# Antibody Fv design against a Sphingomonas MoaD/ThiS family protein

Target sequence: MKVRFYGRLGEMLGAEIDVDPPAGTDTVLKLREVLVQTYPDASTDLRQRSRACIADTMVSEDHKLLGTETIEFFPPLSGG

Starting Fv, numbered sequentially along each chain: VH: DVQLKQSGPGLVQPSQSLSITCTVSGFSLTDYAVHWVRQSPGKGLEWLGVIFSDGDLDYNAAFISRLTISKDNSKSQVFFKMNSLQANDTGIYYCGREPNPDIIDYWGQGTSVTVSS VL: DIQMTQTTSSLSASLGDRVTISCRASQDIRNLLNWYQQKPDGTVKLLIYYANKLHSGVPSRFSGSGSGTDYSLTISNLEQEDIATYFCQQELSVTATFGGGTKLEIK

Folding the sequences together gives this model.
Amino acid sequence: MKVRFYGRLGEMLGAEIDVDPPAGTDTVLKLREVLVQTYPDASTDLRQRSRACIADTMVSEDHKLLGTETIEFFPPLSGG
Amino acid sequence: DVQLKQSGPGLVQPSQSLSITCTVSGFSLTDYAVHWVRQSPGKGLEWLGVIFSDGDLDYNAAFISRLTISKDNSKSQVFFKMNSLQANDTGIYYCGREPNPDIIDYWGQGTSVTVSS
Amino acid sequence: DIQMTQTTSSLSASLGDRVTISCRASQDIRNLLNWYQQKPDGTVKLLIYYANKLHSGVPSRFSGSGSGTDYSLTISNLEQEDIATYFCQQELSVTATFGGGTKLEIK
């Protein structure tokens, strides 16, 4: 599946990567943790400063993954 | 068993500093951010700031000049210090755990603070 | 800042009632909305996140709905322990903002 990163994550990890997640990576949370294991220097940005989006829709951590999607990680809006 | 336990003085004199310690258990401060929120009669609930697992900070702009948040990961403690308290700073101050950005799933019991006139 | 408005500050209802509490955001917050319960003793709990997701351990009589700028919390079959003040909070921006709260009382 394709993973896109914006903001600071994009600067750290590049704008887009291809990921072949392990069997059983069937939620956004599990994918996020796979990414944290792969890129430990980005763990805080992945866990605490990014929101997942699939097909222009913000998705929760328990959102089910088929493994064929494009998922995007956006920073929260800054300030007020 | 996730818990956040708060300590600190309940009565503060005007122009003095408020210090609250949030001691956490059931999770590591290296894995979760901790937020601070207060409730006052005049302004309801206000977000004050956050310390992230890597030690980075964000503060509410209205408080940044007098608020310091820090932590000791090995002691499982988050420290809150606010200077120059006035009567309108009277309220209940909470710490809370963030599993995801800006979601606070577990809250401390609150620290009631009265700023005497 | 994103302003959150709960126009009803206080609400009285009877046991067994269905109660709906409203929250309005000053801009589209894309379902990034949480509901919190504050008991009279000051204890605060998360009820709903992402507008309609039930937090672990929250009774199924609680539900959330809405989109864009208009959101609601519904309590079906009101119980005594539901006496509390309910706050909405947007999570779209880093500077979280809260509604003014709706205090629920039993008649």
């Amino acid at each position: 599946m394709k993973v896109r990163f914006y903001g600071r994550l994009g600067e750290m990890l590049g704008a887009e990567i291809d990921v072949d997640p392990p069997a059983g990576t069937d939620t956004v949370l599990k994918l996020r943790e796979v990414l944290v294991q792969t890129y430990p220097d980005a763990s805080t940005d992945l866990r605490q400063r990014s929101r997942a989006c699939i097909a222009d829709t913000m998705v929760s951590e328990d959102h089910k993954l088929l493994g064929t999607e494009t998922i995007e990680f956006f920073p929260p809006l800054s300030g007020g | 068993d996730v818990q956040l336990k708060q300590s600190g003085p309940g009565l503060v004199q005007p122009s003095q500093s408020l210090s609250i310690t949030c001691t956490v258990s059931g999770f590591s401060l290296t894995d979760y951010a901790v937020h601070w929120v207060r409730q006052s009669p005049g302004k309801g609930l206000e977000w004050l700031g956050v310390i992230f697992s890597d030690g980075d900070l964000d503060y509410n702009a209205a408080f940044i000049s007098r608020l310091t948040i820090s932590k000791d990961n090995s002691k499982s403690q988050v420290f809150f210090k606010m200077n120059s308290l006035q009567a309108n700073d009277t309220g209940i101050y909470y710490c809370g755990r963030e599993p995801n950005p800006d979601i606070i799933d577990y809250w401390g019991q609150g620290t009631s603070v009265t700023v005497s006139s | 800042d994103i302003q959150m408005t709960q126009t009803t500050s206080s609400l009285s209802a009877s046991l067994g009632d269905r109660v709906t509490i409203s929250c309005r955001a000053s801009q589209d917050i894309r379902n990034l909305l949480n509901w919190y319960q504050q008991k009279p003793d000051g204890t605060v709990k998360l009820l709903i996140y992402y507008a309609n997701k039930l937090h672990s351990g929250v009774p199924s009589r609680f539900s959330g709905s809405g989109s864009g700028t208009d959101y609601s919390l519904t309590i079906s079959n009101l119980e005594q322990e539901d006496i509390a003040t309910y706050f909405c909070q947007q999570e779209l921006s880093v500077t979280a903002t809260f509604g003014g709260g709706t205090k629920l009382e039993i008649k």

All structures and binding effects here are computed rather than measured, and may be mistaken.

## Step 1: VH D102Q, VL H55Q and VL S93M

VH Asp102 forms a salt bridge with target Arg51, VL Ser93 touches target Leu77, and VL His55 has no steady contact. With these three mutations, predicted affinity rises, and the design becomes the baseline. Gln102 gives up the bridge and meets target Pro76, Met93 stays against Leu77, and Gln55 remains uninvolved. VH Pro101 also gains target Arg49, Arg51 and Pro76. Broader packing may outweigh the lost charge pair, although no mutation can be credited alone.

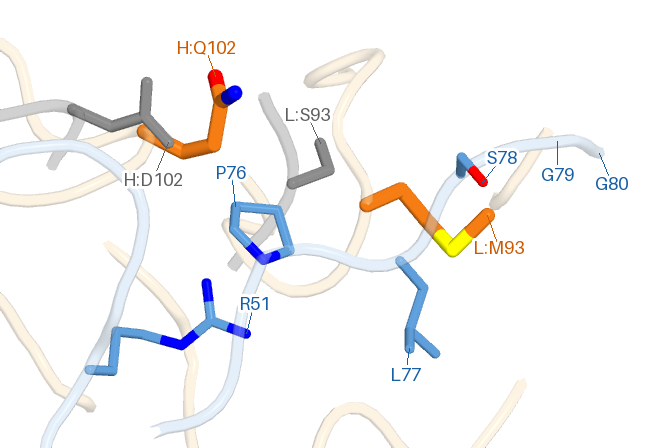
VL S93M and VH D102Q near target Arg51, Pro76 and Leu77, with old side chains gray, new ones orange and target residues blue. These views use one predicted model apiece and draw its polar contacts as dashes; the text follows the consensus of the predictions, so the two can differ.

## Step 2: VL E91I

In the baseline, VL Glu91 holds target Arg51 only through a backbone hydrogen bond. Isoleucine is predicted to bind more tightly and is carried forward. The bond persists, while two contacts elsewhere lapse. Replacing a carboxylate that no longer has a steady partner may lower the cost of shedding water.

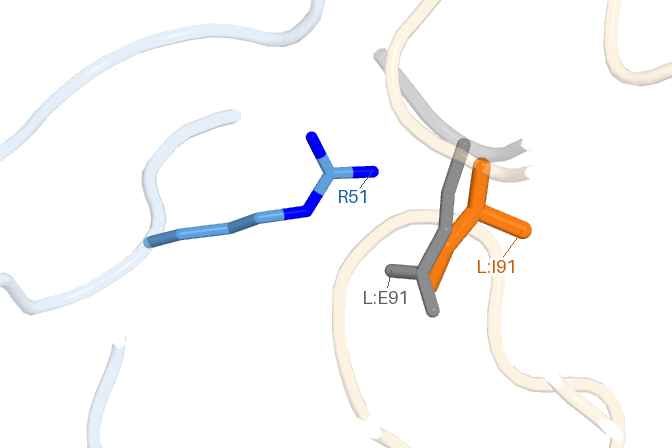
VL E91I beside target Arg51.

## Step 3: VL Y50A

VL Tyr50 rests against target Val59. The alanine variant is predicted to bind far worse and is discarded. Ala50 touches target Met58 instead, and VL Lys53 takes over Val59. A methyl group probably covers too little of this surface.

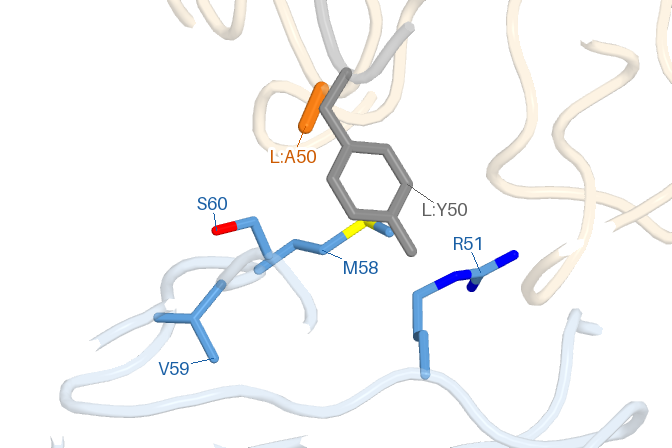
VL Y50A near target Met58, Val59 and Ser60.

## Step 4: VH D31N, VH Y32F and VL L92H

VH Asp31 makes a backbone hydrogen bond to target Gln48, which VH Tyr32 grazes. VL Leu92 lies against target Leu77, their backbones hydrogen-bonded. The combination underperforms in silico, so the baseline stands. All these contacts survive and leave the decline unexplained, though polar histidine may suit Leu77 less well than leucine does.

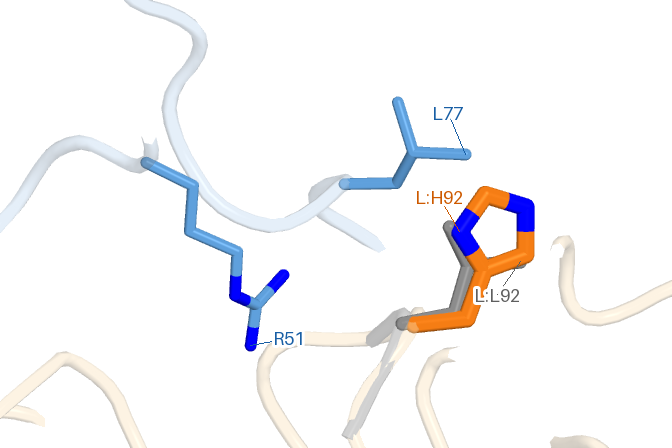
VL L92H with target Arg51 and Leu77.

## Step 5: VH F52D and VL L92K

VH Phe52 covers target Gln48 and Arg49, while VL Leu92 adjoins target Leu77. Predicted affinity falls sharply, and neither mutation is kept. Asp52 forms a salt bridge with Arg49, but VH Asp56 loses its own, so an aromatic surface is surrendered for no extra bridge. Lys92 retains its contacts while bringing charge next to a hydrophobic residue. Either change could be responsible.

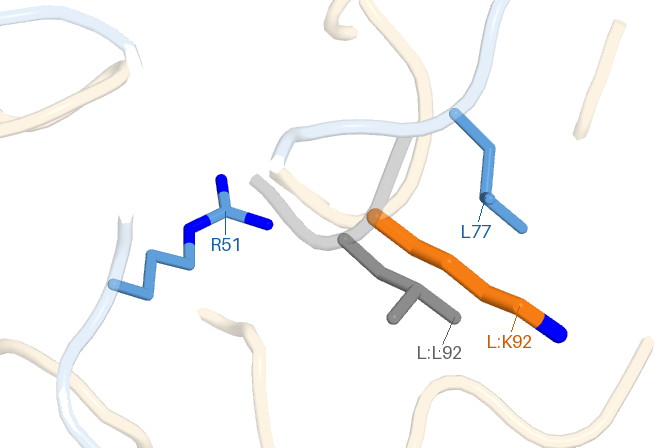
VL L92K with target Arg51 and Leu77.

## Step 6: VL R30L, Y50K and K53L

VL Arg30 skims target Cys53, Asp56 and Met58; VL Tyr50 and Lys53 contact target Val59 and Ser60, respectively. The set is predicted to be severely damaging and is dropped. The complex cannot be modelled with confidence, so no contacts are available to explain the result.

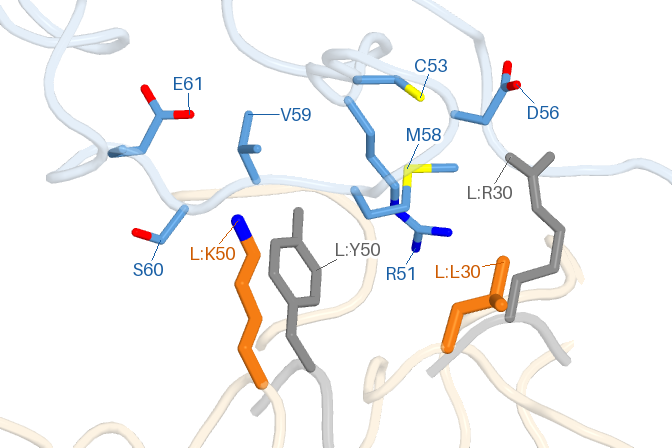
VL Y50K and R30L near target Asp56, Met58, Val59 and Ser60.

## Step 7: VH E98N and VL I91W

VH Glu98 lightly touches target Gln48, and VL Ile91 bonds through its backbone to target Arg51. This variant is predicted to bind more weakly, leaving the baseline unchanged. Asn98 has no steady partner. Trp91 keeps the bond, but despite new hydrogen bonds nearby, VH Pro101 loses target Arg49 and Ser50, and VL Leu32 loses target Met58. The bulky indole may displace its neighbours.

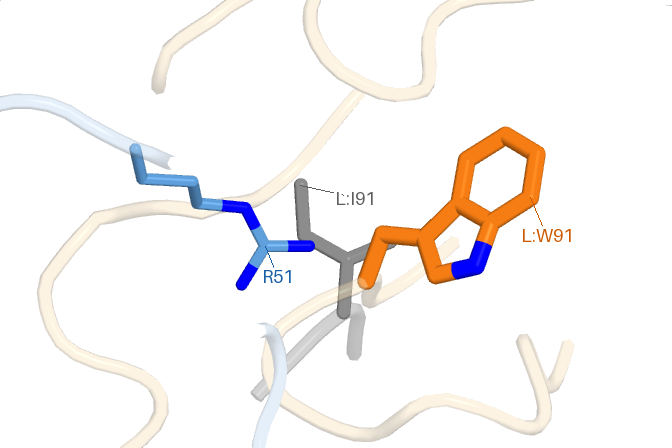
VL I91W beside target Arg51.

## Step 8: VH Y32F and F52Y

VH Tyr32 brushes target Gln48, and VH Phe52 lies across target Gln48 and Arg49. The pair is predicted to be tolerated, with no clear gain, and is not adopted. Both rings keep their contacts, suggesting that a hydroxyl matters little at either site.

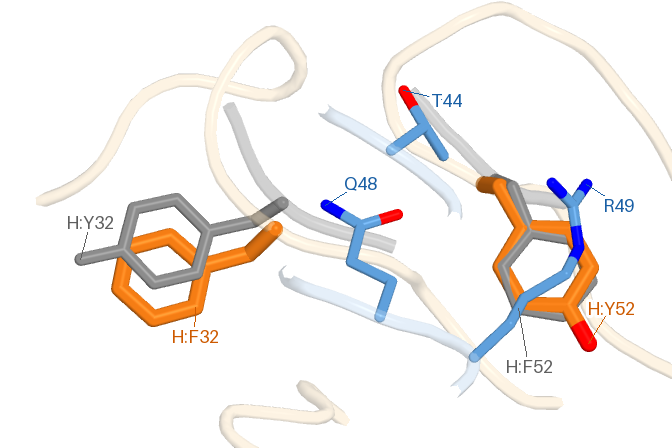
VH F52Y and Y32F near target Thr44, Gln48 and Arg49.

## Step 9: VH Q102G

VH Gln102 sits against target Pro76. Glycine greatly lowers predicted affinity and is rejected. It loses Pro76 and only just reaches target Arg51, although VH Pro101 gains a backbone hydrogen bond there. Removing the side chain probably leaves a gap and loosens CDR-H3.

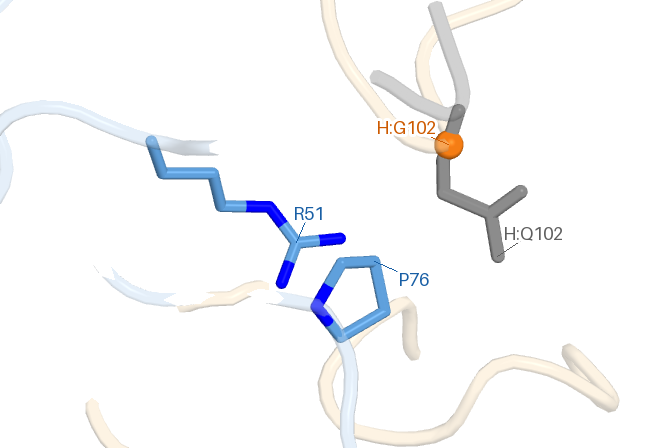
VH Q102G with target Arg51 and Pro76.

## Step 10: VL I91Y

VL Ile91 supplies a backbone hydrogen bond to target Arg51. Tyrosine underperforms by a wide margin in silico, so isoleucine stays. The bond remains and VL gains contacts around target Met58 and Asp62, but VH Ser53 loses target Thr44, and VH Pro101 again loses target Arg49 and Ser50. As with tryptophan, an aromatic ring here seems to push CDR-H3 out of position.

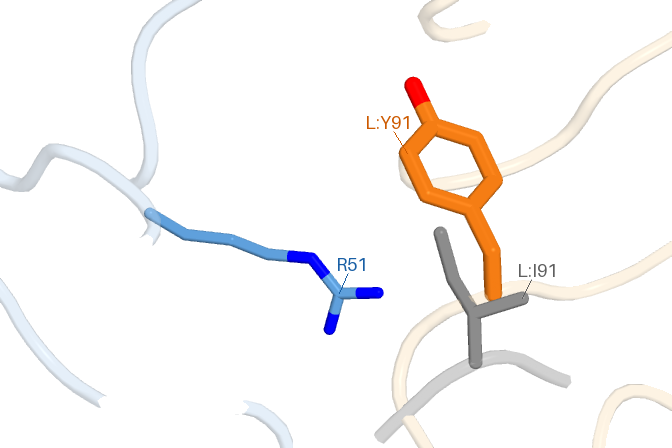
VL I91Y beside target Arg51.

## Step 11: VH P101V

VH Pro101 lies along the target from Gln48 to Arg51. Valine is predicted to be advantageous and joins the baseline. It keeps that stretch and adds target Pro76, while VL Arg30 bonds to the backbone of target Asp56 and VL Tyr50 meets Arg51. A branched side chain on a less constrained backbone probably fills this site more fully.

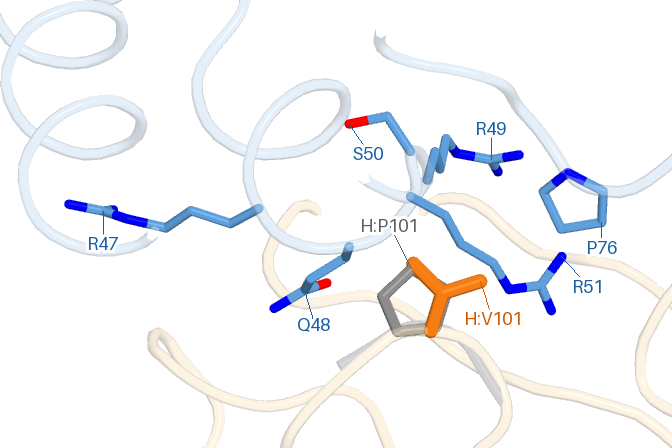
VH P101V among target Gln48, Arg49, Ser50, Arg51 and Pro76.

## Step 12: VH P99K and N100Q

VH Pro99 has no steady target contact, whereas VH Asn100 hydrogen-bonds to target Glu61. The double mutant outperforms the baseline in silico and replaces it. Lys99 also lacks a partner, and Gln100 touches Glu61 without the bond. These contacts do not explain the gain, which might reflect altered loop geometry.

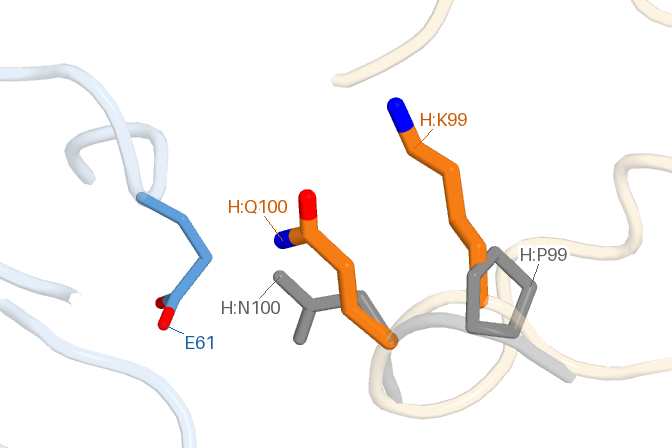
VH N100Q and P99K near target Glu61.

## Step 13: VH E98D and VL Y50L

VH Glu98 grazes target Gln48, and VL Tyr50 contacts target Val59 and Ser60. Predicted affinity rises, and both mutations are retained. Asp98 makes no steady contact, and Leu50 keeps only Ser60. However, VH Gln100 now hydrogen-bonds to the backbones of target Arg47 and Ser50, and the VH Val101 backbone bonds to target Arg51. Together the mutations may let CDR-H3 settle closer, with leucine preserving bulk that alanine lacks.

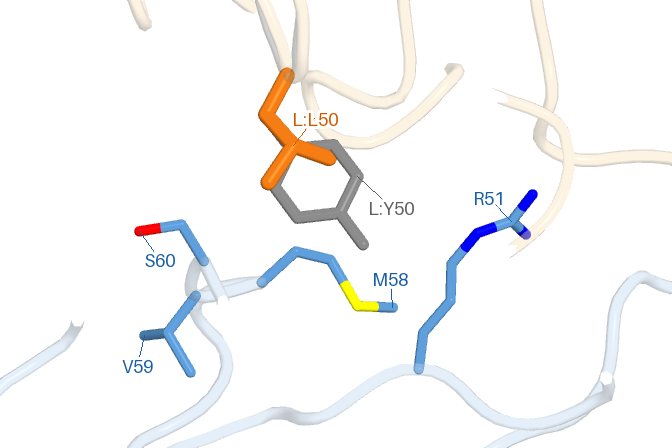
VL Y50L near target Arg51, Val59 and Ser60.

## Step 14: VL L32R and M93A

VL Leu32 contacts target Arg51 and Met58, and VL Met93 leans on target Leu77. The design is predicted to bind much more weakly and is set aside. Arg32 still reaches Met58 but places positive charge near Arg51, while Ala93 only skims target Pro76 and Leu77. Both repulsion and lost packing are plausible causes.

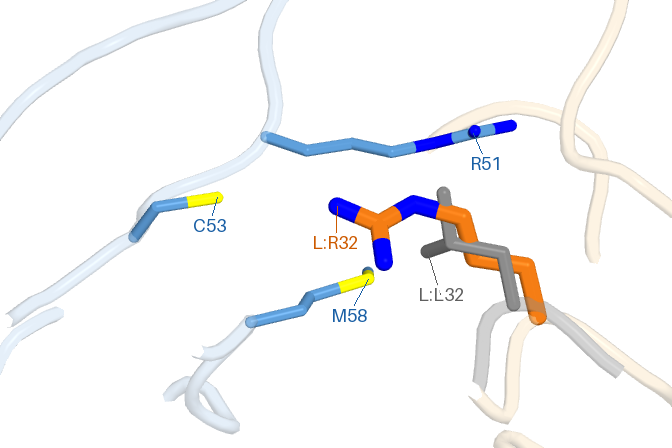
VL L32R with target Arg51, Cys53 and Met58.

## Step 15: VH L57I and D58I

VH Leu57 brushes target Arg49, with which VH Asp58 forms a salt bridge. Predicted affinity is essentially unchanged, and the baseline is kept. Neither isoleucine engages the target, but VH Asp54 picks up a bridge to Arg49. The CDR-H2 aspartates appear able to stand in for one another.

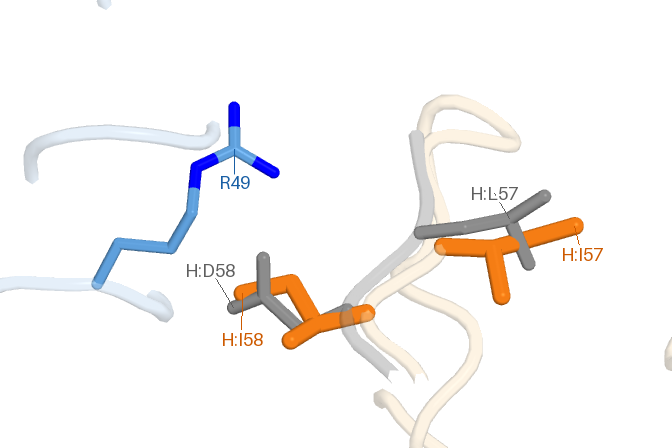
VH D58I and L57I near target Arg49.

## Step 16: VH A33Q, VH Q102I and VL L32D

VH Ala33 just reaches target Gln48. VH Gln102 hydrogen-bonds to target Arg51 and touches target Pro76, while VL Leu32 lies against target Arg51 and Met58. The trio is predicted to be highly damaging and is not kept. Gln33 bonds to the Gln48 backbone, and Asp32 bridges to Arg51 while keeping Met58. Yet Ile102 retains only Pro76, and VL Arg30 loses its bond to target Asp56. Both charges tried at VL 32 accompany large losses, hinting at a preference for a nonpolar residue, though neither is tested alone.

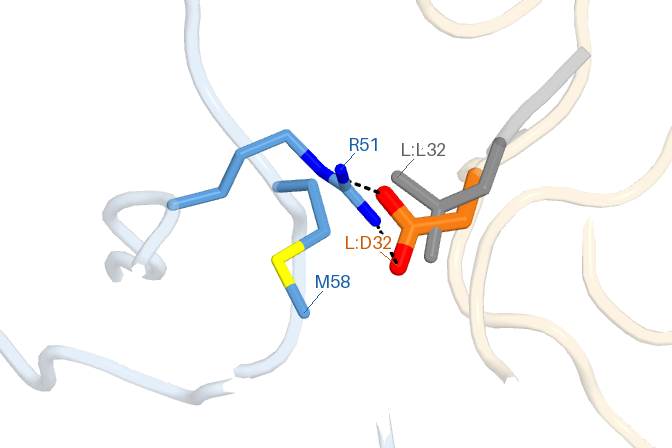
VL L32D with target Arg51 and Met58.

## The resulting design

The best design comes from step 13 and carries VH E98D, P99K, N100Q, P101V and D102Q, with VL Y50L, H55Q, E91I and S93M. It is predicted to bind far better than the starting Fv, with a confidently modelled interface.

Final sequence: VH: DVQLKQSGPGLVQPSQSLSITCTVSGFSLTDYAVHWVRQSPGKGLEWLGVIFSDGDLDYNAAFISRLTISKDNSKSQVFFKMNSLQANDTGIYYCGRDKQVQIIDYWGQGTSVTVSS VL: DIQMTQTTSSLSASLGDRVTISCRASQDIRNLLNWYQQKPDGTVKLLIYLANKLQSGVPSRFSGSGSGTDYSLTISNLEQEDIATYFCQQILMVTATFGGGTKLEIK

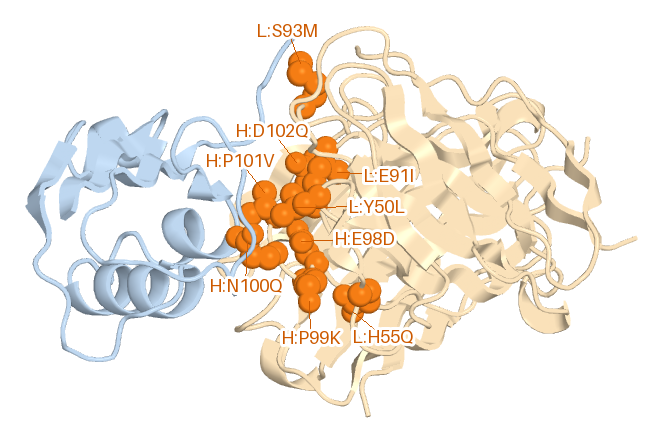
The final complex, with the target pale blue, the binder pale orange and side chains that differ from the start as orange spheres.

## What the predictions favor

The interface centres on target Gln48 through Arg51, together with Pro76 and Leu77. Around Arg51, the predictions favor compact aliphatic residues at VH 101, VL 91 and probably VL 32, supported by backbone hydrogen bonds rather than salt bridges. Glutamines suit VH 100 and 102, the former bonding to the target backbone and the latter spanning Arg51 and Pro76.

Target Gln48 and Arg49 are well served by an aromatic ring at VH 52, with CDR-H2 aspartates pairing with target Arg8 and Arg49. Along Pro76 and Leu77, the favored designs keep hydrophobic residues at VL 92 to 94 and their backbone bonds. VL 50 appears to need at least moderate bulk near target Ser60.

The predictions argue against aromatics at VL 91, glycine at VH 102 and alanine at VL 50. On weaker evidence from combined mutations, they also discourage charge at VH 52 or VL 32, polar residues at VL 92, and truncation of VL 93.